Scientist: Here is a 76-residue minibinder against 4a-hydroxytetrahydrobiopterin dehydratase from Pseudomonadota.

Target: MTRPIKSSNINGKRLTGVELSDGLARCHAWNYDAIRGGTISRVFEFSNFRVAFAFMTQVAFAADKRAHHPEWSNTYARVEVTLTTHDVGGLSIADIEFALSIDKIFEVFIPTVRR

Starting design: SPSSFAGLDFNNPDDVLEMAEIQMEAYRDIAEAYGIDPDGDDDGDDDNADAREMLADMKEMIALLLELYEELVAAQ

In silico complex, binder last:
């Protein structure tokens, strides 16, 4: 018997129609793809691996706090992040809000090229 | 593998120390970019509020990585 998990009882709401287009408009730096019922992705470029790693560590911390984890890859100074909600077979509000949180994390890193 | 992250291995003490050093470098660079005293002075700026929160998170992560490093070294 698969144990029912009450924390996964969000009535996982797949975004469709107006709710999807409204969500995508809030994270316009992210690229939408219809695969697997919907994904959003963004590439983040840094000056070197060490900055990219520090960024990824902050995103990982945020993912753990949210109990929502990205699909991602890193090649040297490049980080690609893809968000989707498997439980609903597409995008949910959790993906949109996490995308905005990741953008905010990235904005803190932007001025680190000085000094 | 859950034992590795961006090519660094949580079971290798040299890699764990490298992770900590990367975070300390980023911490210093962010503090300097925002004009924040790394010892936690509060200037009350909203723009600095986000950076201060991230610096606090980084400080916590650095402490955890250094603790893990010490545990790995003790296990030889």
């Amino acid at each position: 018997m698969t144990r029912p998990i009450k924390s996964s009882n969000i009535n996982g709401k797949r975004l469709t129609g107006v709710e999807l287009s409204d969500g995508l408009a809030r994270c316009h730096a992210w690229n939408y793809d219809a695969i697997r019922g919907g994904t959003i992705s963004r590439v983040f470029e840094f000056s070197n691996f060490r900055v990219a790693f520090a960024f990824m560590t902050q995103v990982a911390f945020a993912a753990d706090k949210r109990a929502h984890h990205p699909e991602w890859s890193n090649t040297y100074a490049r980080v690609e992040v893809t968000l989707t909600t498997h439980d609903v077979g597409g995008l949910s509000i959790a993906d949109i809000e996490f995308a905005l949180s990741i953008d905010k994390i990235f904005e803190v890193f932007i001025p680190t090229v000085r000094r | 593998s859950p034992s590795s992250f961006a090519g660094l291995d949580f079971n290798n003490p040299d890699d764990v120390l490298e992770m900590a050093e990367i975070q300390m470098e980023a911490y210093r660079d962010i503090a300097e970019a925002y004009g924040i005293d790394p010892d936690g002075d509060d200037d009350g700026d909203d723009d600095n509020a986000d950076a201060r929160e991230m610096l606090a998170d980084m400080k916590e992560m650095i402490a955890l990585l250094l603790e893990l490093y010490e545990e790995l070294v003790a296990a030889q």

How does the binder sit?

Colleague: It lays a loop and two helices across a mostly helical surface. The binder's F5, A6, L8, M19 and I22 gather around target F53, while its I30, Y34 and M54 cover the patch around target V108. Binder Q23 and M61 meet target T57. Salt bridges link binder E18 and E25 to target R50, and binder D57 to target K65. All structures and effects on binding here are computed, not measured.

Scientist: What happens to predicted binding if we go with E18R?

Colleague: It gets weaker. In the parent, our best design so far, this first-helix glutamate pairs with target R50. The mutant cannot be placed reliably, perhaps because it sets two positive charges close together.

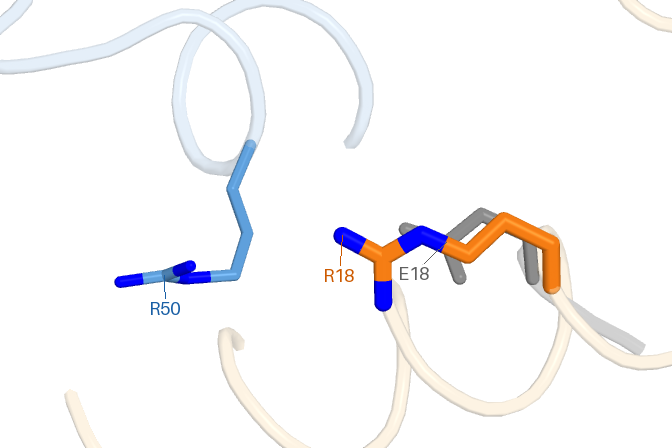
E18R beside target R50, with the old side chain gray, the new one orange and target residues blue. The close-ups each come from a single predicted structure, whose polar contacts are dashed; a bond that most other predictions lack is treated as absent in the text.

Scientist: True or false: with Q23N, the binder is predicted to bind less well than the parent.

Colleague: False; predicted binding improves, and this mutant becomes the parent. The shorter amide on the first helix still rests against target T57 but loses glutamine's hydrogen bond to it, so the contacts don't explain the gain.

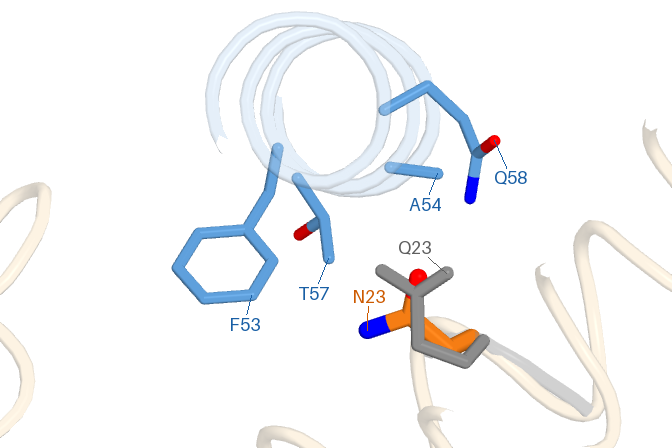
Q23N with target F53, A54, T57 and Q58.

Scientist: Up, down or flat: binding after D29E?

Colleague: Down, in the prediction. The first-helix aspartate grazes target T112, and the longer glutamate also brushes target V51. Binder E25 gains packing against target R50 while binder E18 loses its salt bridge there, which may be a poor exchange.

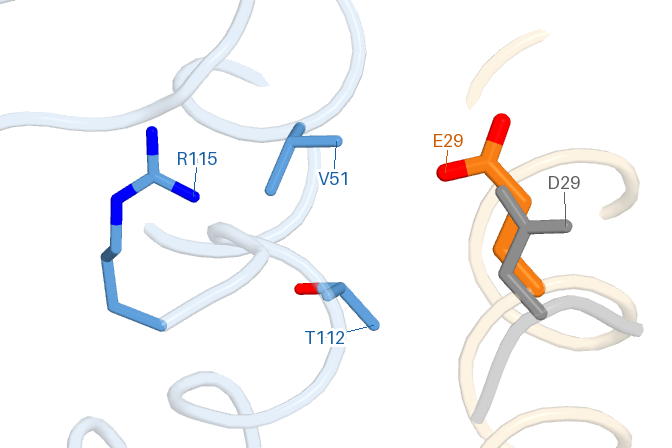
D29E with target V51, T112 and R115.

Scientist: What does D57M do to binding?

Colleague: It is predicted to get much weaker. This second-helix aspartate lies against target F61 and pairs with target K65. Methionine cannot supply the charge, but the mutant has no dependable pose, so the cause is uncertain.

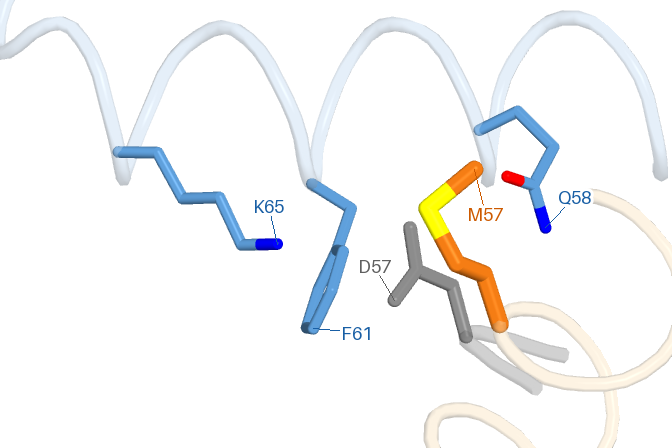
D57M with target Q58, F61 and K65.

Scientist: True or false: A33G leaves binding below the parent's.

Colleague: True, far below in the prediction. The alanine only skims target P111 and T112, yet with glycine no clear binding arrangement emerges. Glycine's flexibility may destabilize the first helix.

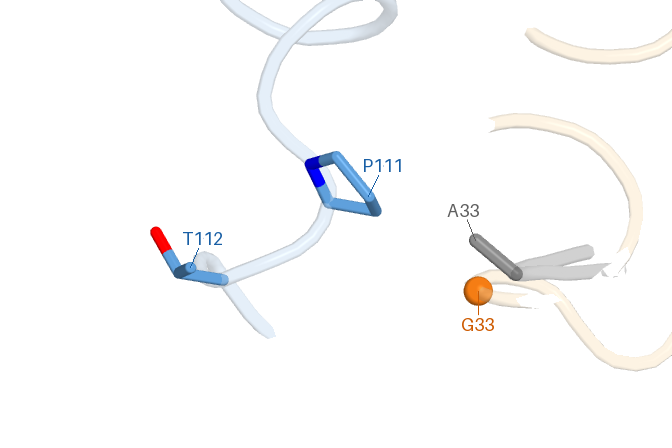
A33G with target P111 and T112.

Scientist: Does M61F send binding up, down or nowhere?

Colleague: Predicted binding goes sharply down. The second-helix methionine fits against target T57 and F61. A rigid ring may be too bulky there, though the mutant's placement is too uncertain to show a clash.

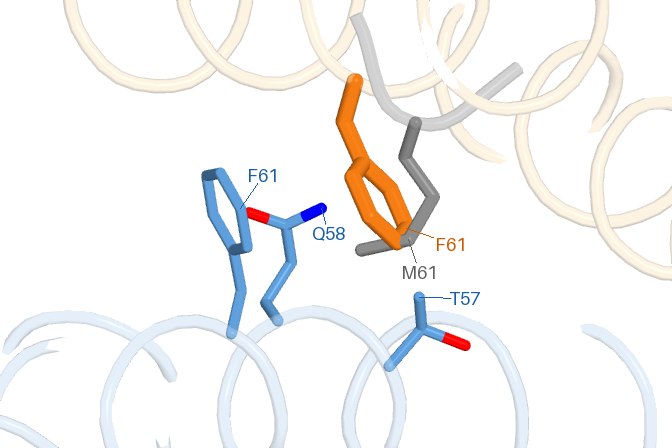
Binder M61F with target T57, Q58 and F61.

Scientist: What happens if we go with E25Y?

Colleague: Expected binding gets much weaker. Tyrosine on the first helix leans against target R50, but the glutamate's salt bridge is gone, as is the one from binder E18. That arginine seems to want an acidic partner.

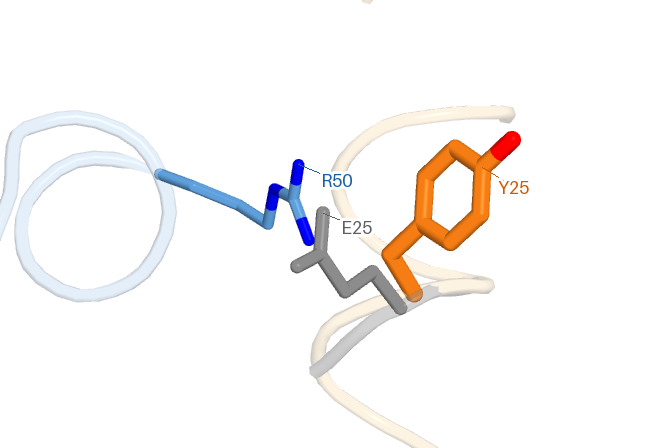
E25Y beside target R50.

Scientist: True or false: with M61N, the binder no longer matches the parent.

Colleague: False; it is predicted to bind far better, and becomes the new parent. Asparagine keeps the contact with target F61 and trades packing on target T57 for a hydrogen bond to target Q58. A small polar group apparently suits this spot better than methionine or phenylalanine.

Other contacts shift too. Binder N23 now meets target A54, while at target R50, binder E25 adds packing and binder D29 takes over the salt bridge from E18. Binder D57 lets go of target F61 and K65, so those contacts look dispensable in this arrangement.

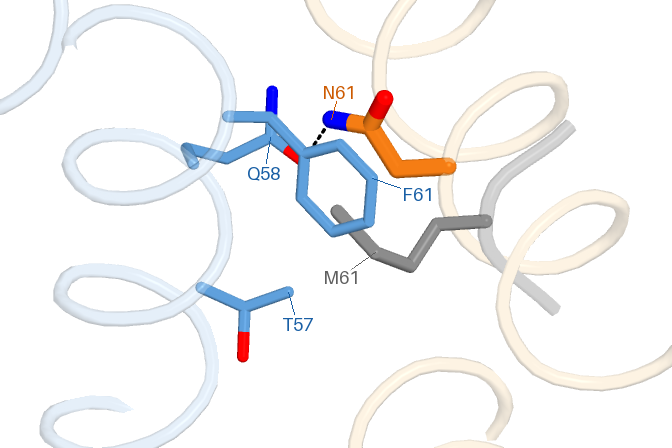
Binder M61N with target T57, Q58 and F61.

Scientist: Up, down or flat after P2L?

Colleague: Flat, as modelled, so the parent stays. The loop proline has no lasting contact. Leucine reaches target A60 and binder A33 settles against target P111, without evident benefit.

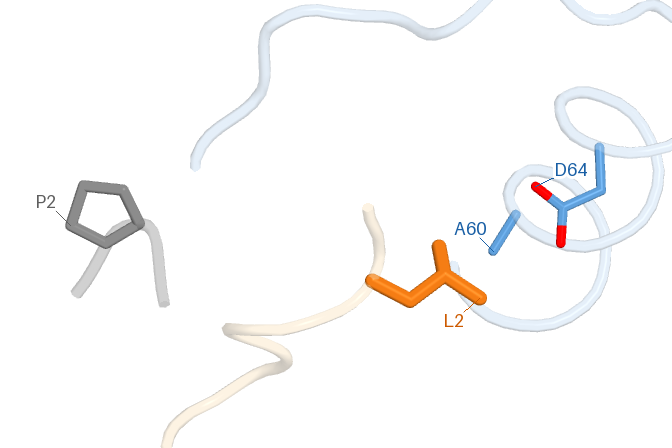
P2L with target A60 and D64, the old binder laid onto the new pose.

Scientist: What becomes of binding with F5L?

Colleague: It is predicted to improve, and the replacement is carried forward. From the loop, leucine keeps phenylalanine's contacts with target F53, M56, T57 and W72, dropping only A60. The smaller hydrophobic side chain may fit this patch more comfortably.

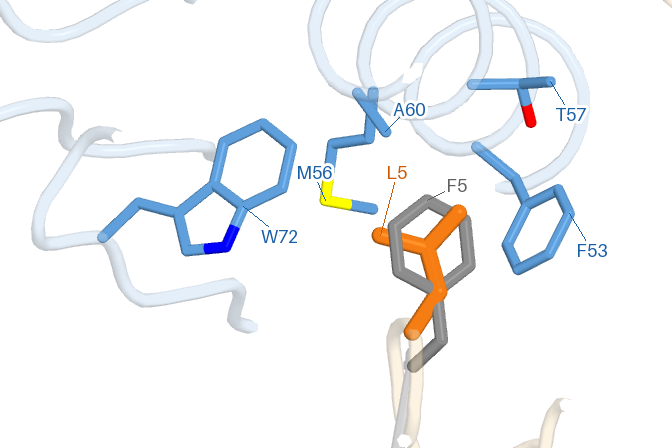
F5L with target F53, M56, T57, A60 and W72.

Scientist: True or false: L64E binds less well than this parent.

Colleague: False; it is expected to bind about as well, and the parent stands. Either side chain reaches target F61 from the second helix, glutamate presumably through its carbon stem. Binder I30 and Y34 gain contacts with target T112 and P111 respectively, while binder A26 leaves target R50 and binder M58 leaves target F109.

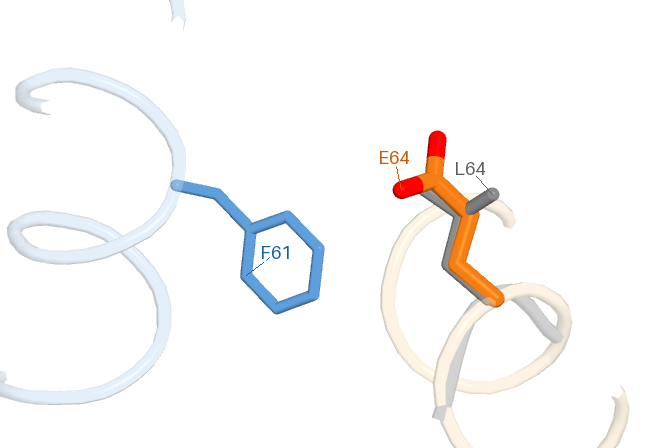
L64E beside target F61.

Scientist: Is binding up, down or flat with L8Y?

Colleague: Flat, by the prediction. Tyrosine keeps the loop leucine's contact with target F53 and adds target F49. The extra aromatic contact brings no clear advantage, so leucine stays.

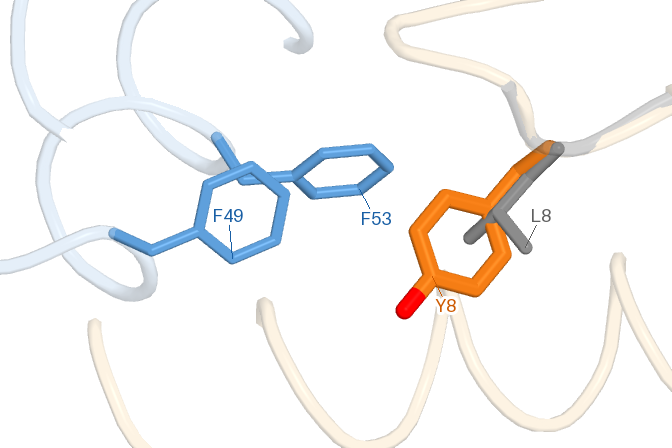
L8Y with target F49 and F53.

Scientist: What happens to binding with M54L?

Colleague: Very little in the prediction, so methionine stays. Both second-helix side chains touch target Q58, I105, V108 and F109. Target R50 regains binder E18 but loses binder E25, A26 and D29. Binder N23 adds a hydrogen bond to target Q58, and binder Y34 meets target P111. These shifts may cancel out.

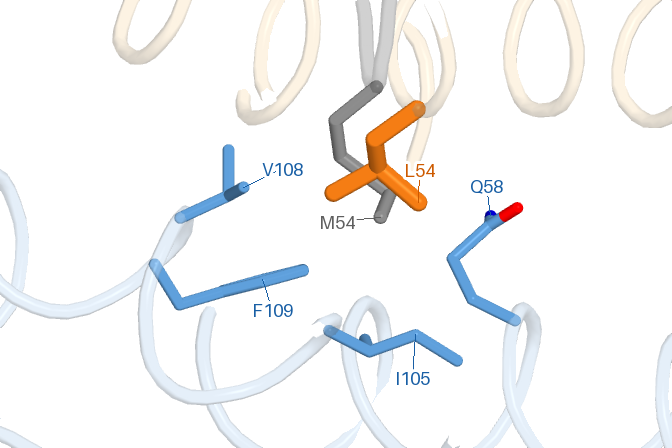
M54L with target Q58, I105, V108 and F109.

Scientist: True or false: E18R, made on the current parent, weakens binding.

Colleague: False; computed binding is about the same, and the replacement isn't kept. Neither side chain holds a steady contact now, though binder Y34 picks up target P111. The same replacement probably hurts the starting design because there the glutamate pairs with target R50, a job binder D29 now does.

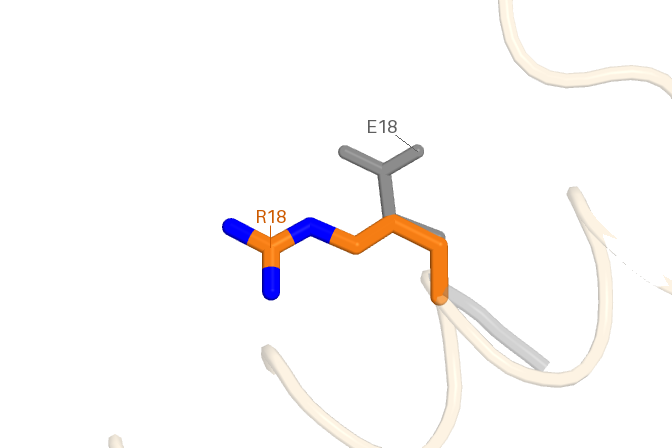
E18R, with no target residue close enough to be drawn.

Scientist: Up, down or flat: binding after L5I?

Colleague: Predicted to be flat, and the parent keeps leucine. Isoleucine holds on to target F53, M56 and T57 but misses W72, suggesting that contact is optional.

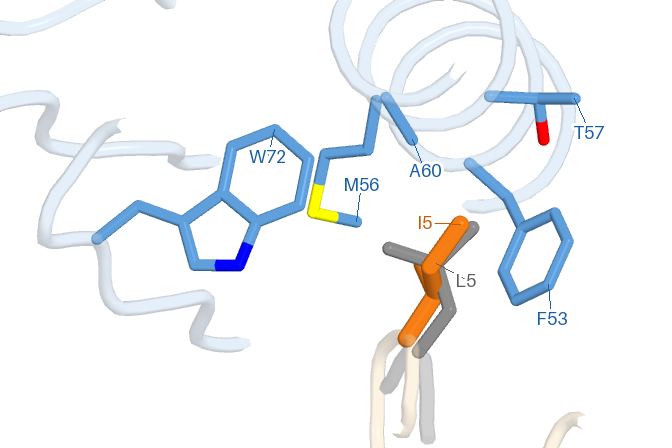
L5I with target F53, M56, T57, A60 and W72.

Scientist: And if we go with Y34V?

Colleague: Modelled binding gets much weaker. The first-helix tyrosine lies against target V108 and hydrogen-bonds to its backbone. Valine, short and without a hydroxyl, does neither. Binder M54 also loses target Q58 and I105, and binder M58 loses target Q58, so tyrosine may help seat the second helix too.

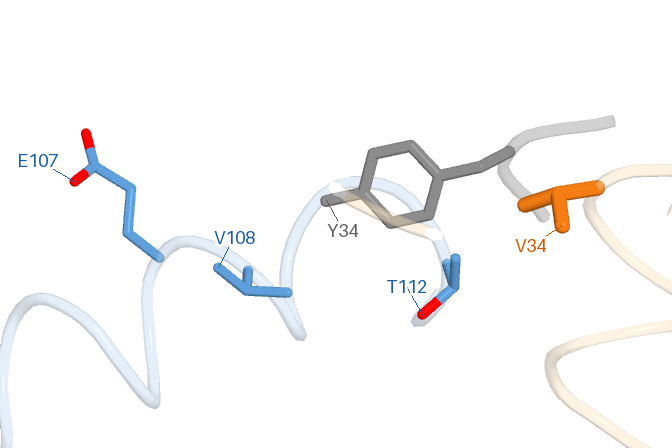
Y34V with target E107, V108 and T112.

Scientist: True or false: L5A falls short of the parent.

Colleague: True; it is predicted to bind far less well. Alanine still touches target F53 and M56 but loses T57 and W72. Binder A6 comes off target F49 and F53, and binder A26 off target R50. A new backbone hydrogen bond to target N74 and contact between binder Y34 and target P111 don't compensate. A methyl group seems too small to anchor the loop.

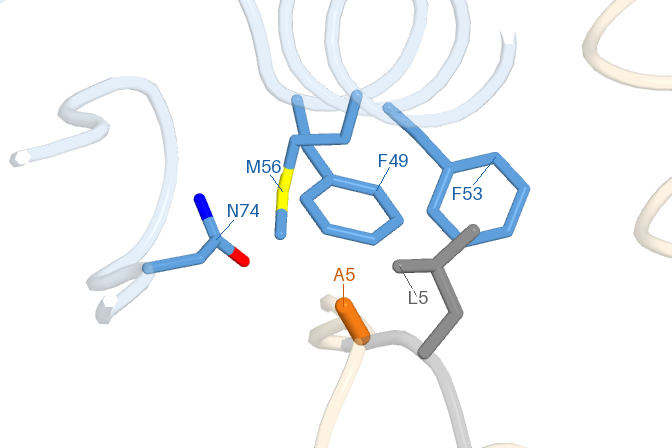
L5A with target F49, F53, M56 and N74, the old binder laid onto the new pose.

Scientist: Up, down or flat with N23H?

Colleague: Far down, as computed. In this parent, the asparagine nestles against target A54 and T57 and does hydrogen-bond to T57. The mutant has no trustworthy placement. Since glutamine also trails asparagine, space here may be tight.

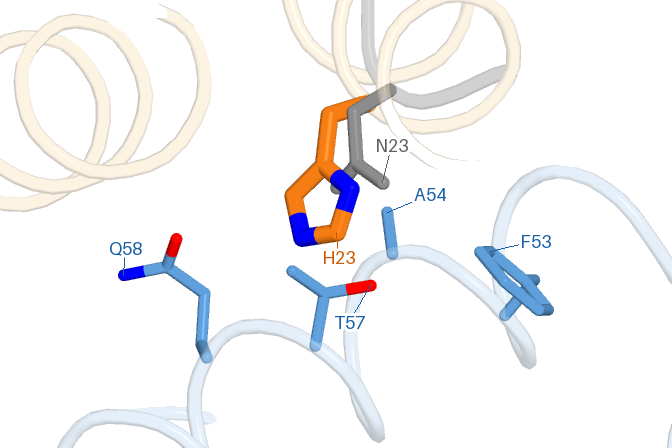
N23H with target F53, A54, T57 and Q58, the mutant laid onto the parent's pose.

Scientist: Which design comes out best overall?

Colleague: The one carrying Q23N, M61N and F5L. It is predicted to bind far better than the start, with a confidently modelled interface.

Final design: SPSSLAGLDFNNPDDVLEMAEINMEAYRDIAEAYGIDPDGDDDGDDDNADAREMLADMKENIALLLELYEELVAAQ

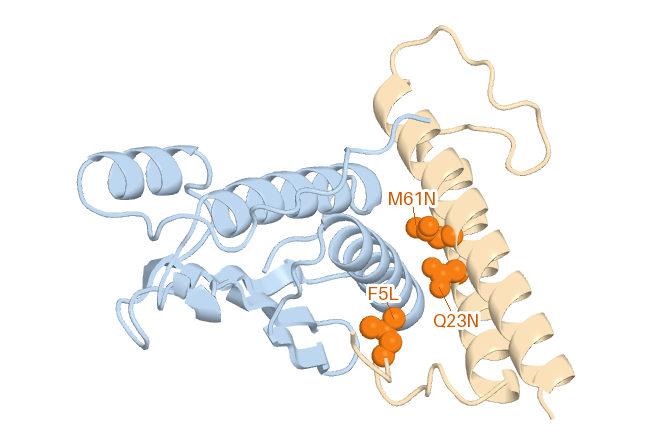
The whole final complex, target pale blue and binder pale orange, with side chains that differ from the start as orange spheres.

Scientist: So what does this target want from a binder?

Colleague: The predictions favor two hydrophobic anchors with compact amides between them. Around target F53, that means leucine or isoleucine at binder position 5, supported by binder A6, L8, M19 and I22. Around target V108, it means binder Y34 reaching the backbone, with methionine or leucine at binder position 54. Asparagines at binder positions 23 and 61 supply hydrogen bonds to target T57 and Q58, and target R50 appears best served by nearby acids, here binder E25 and D29.

The replacements at binder positions 2, 8 and 64 make little predicted difference, and position 18 seems to matter only while it pairs with target R50. On the binder, the predictions argue against rings at 23, 25 or 61, and against shrinking 5 to alanine or 34 to valine. They also disfavor glutamate at 29, glycine at 33 and methionine at 57, at least in the parent that still carries M61.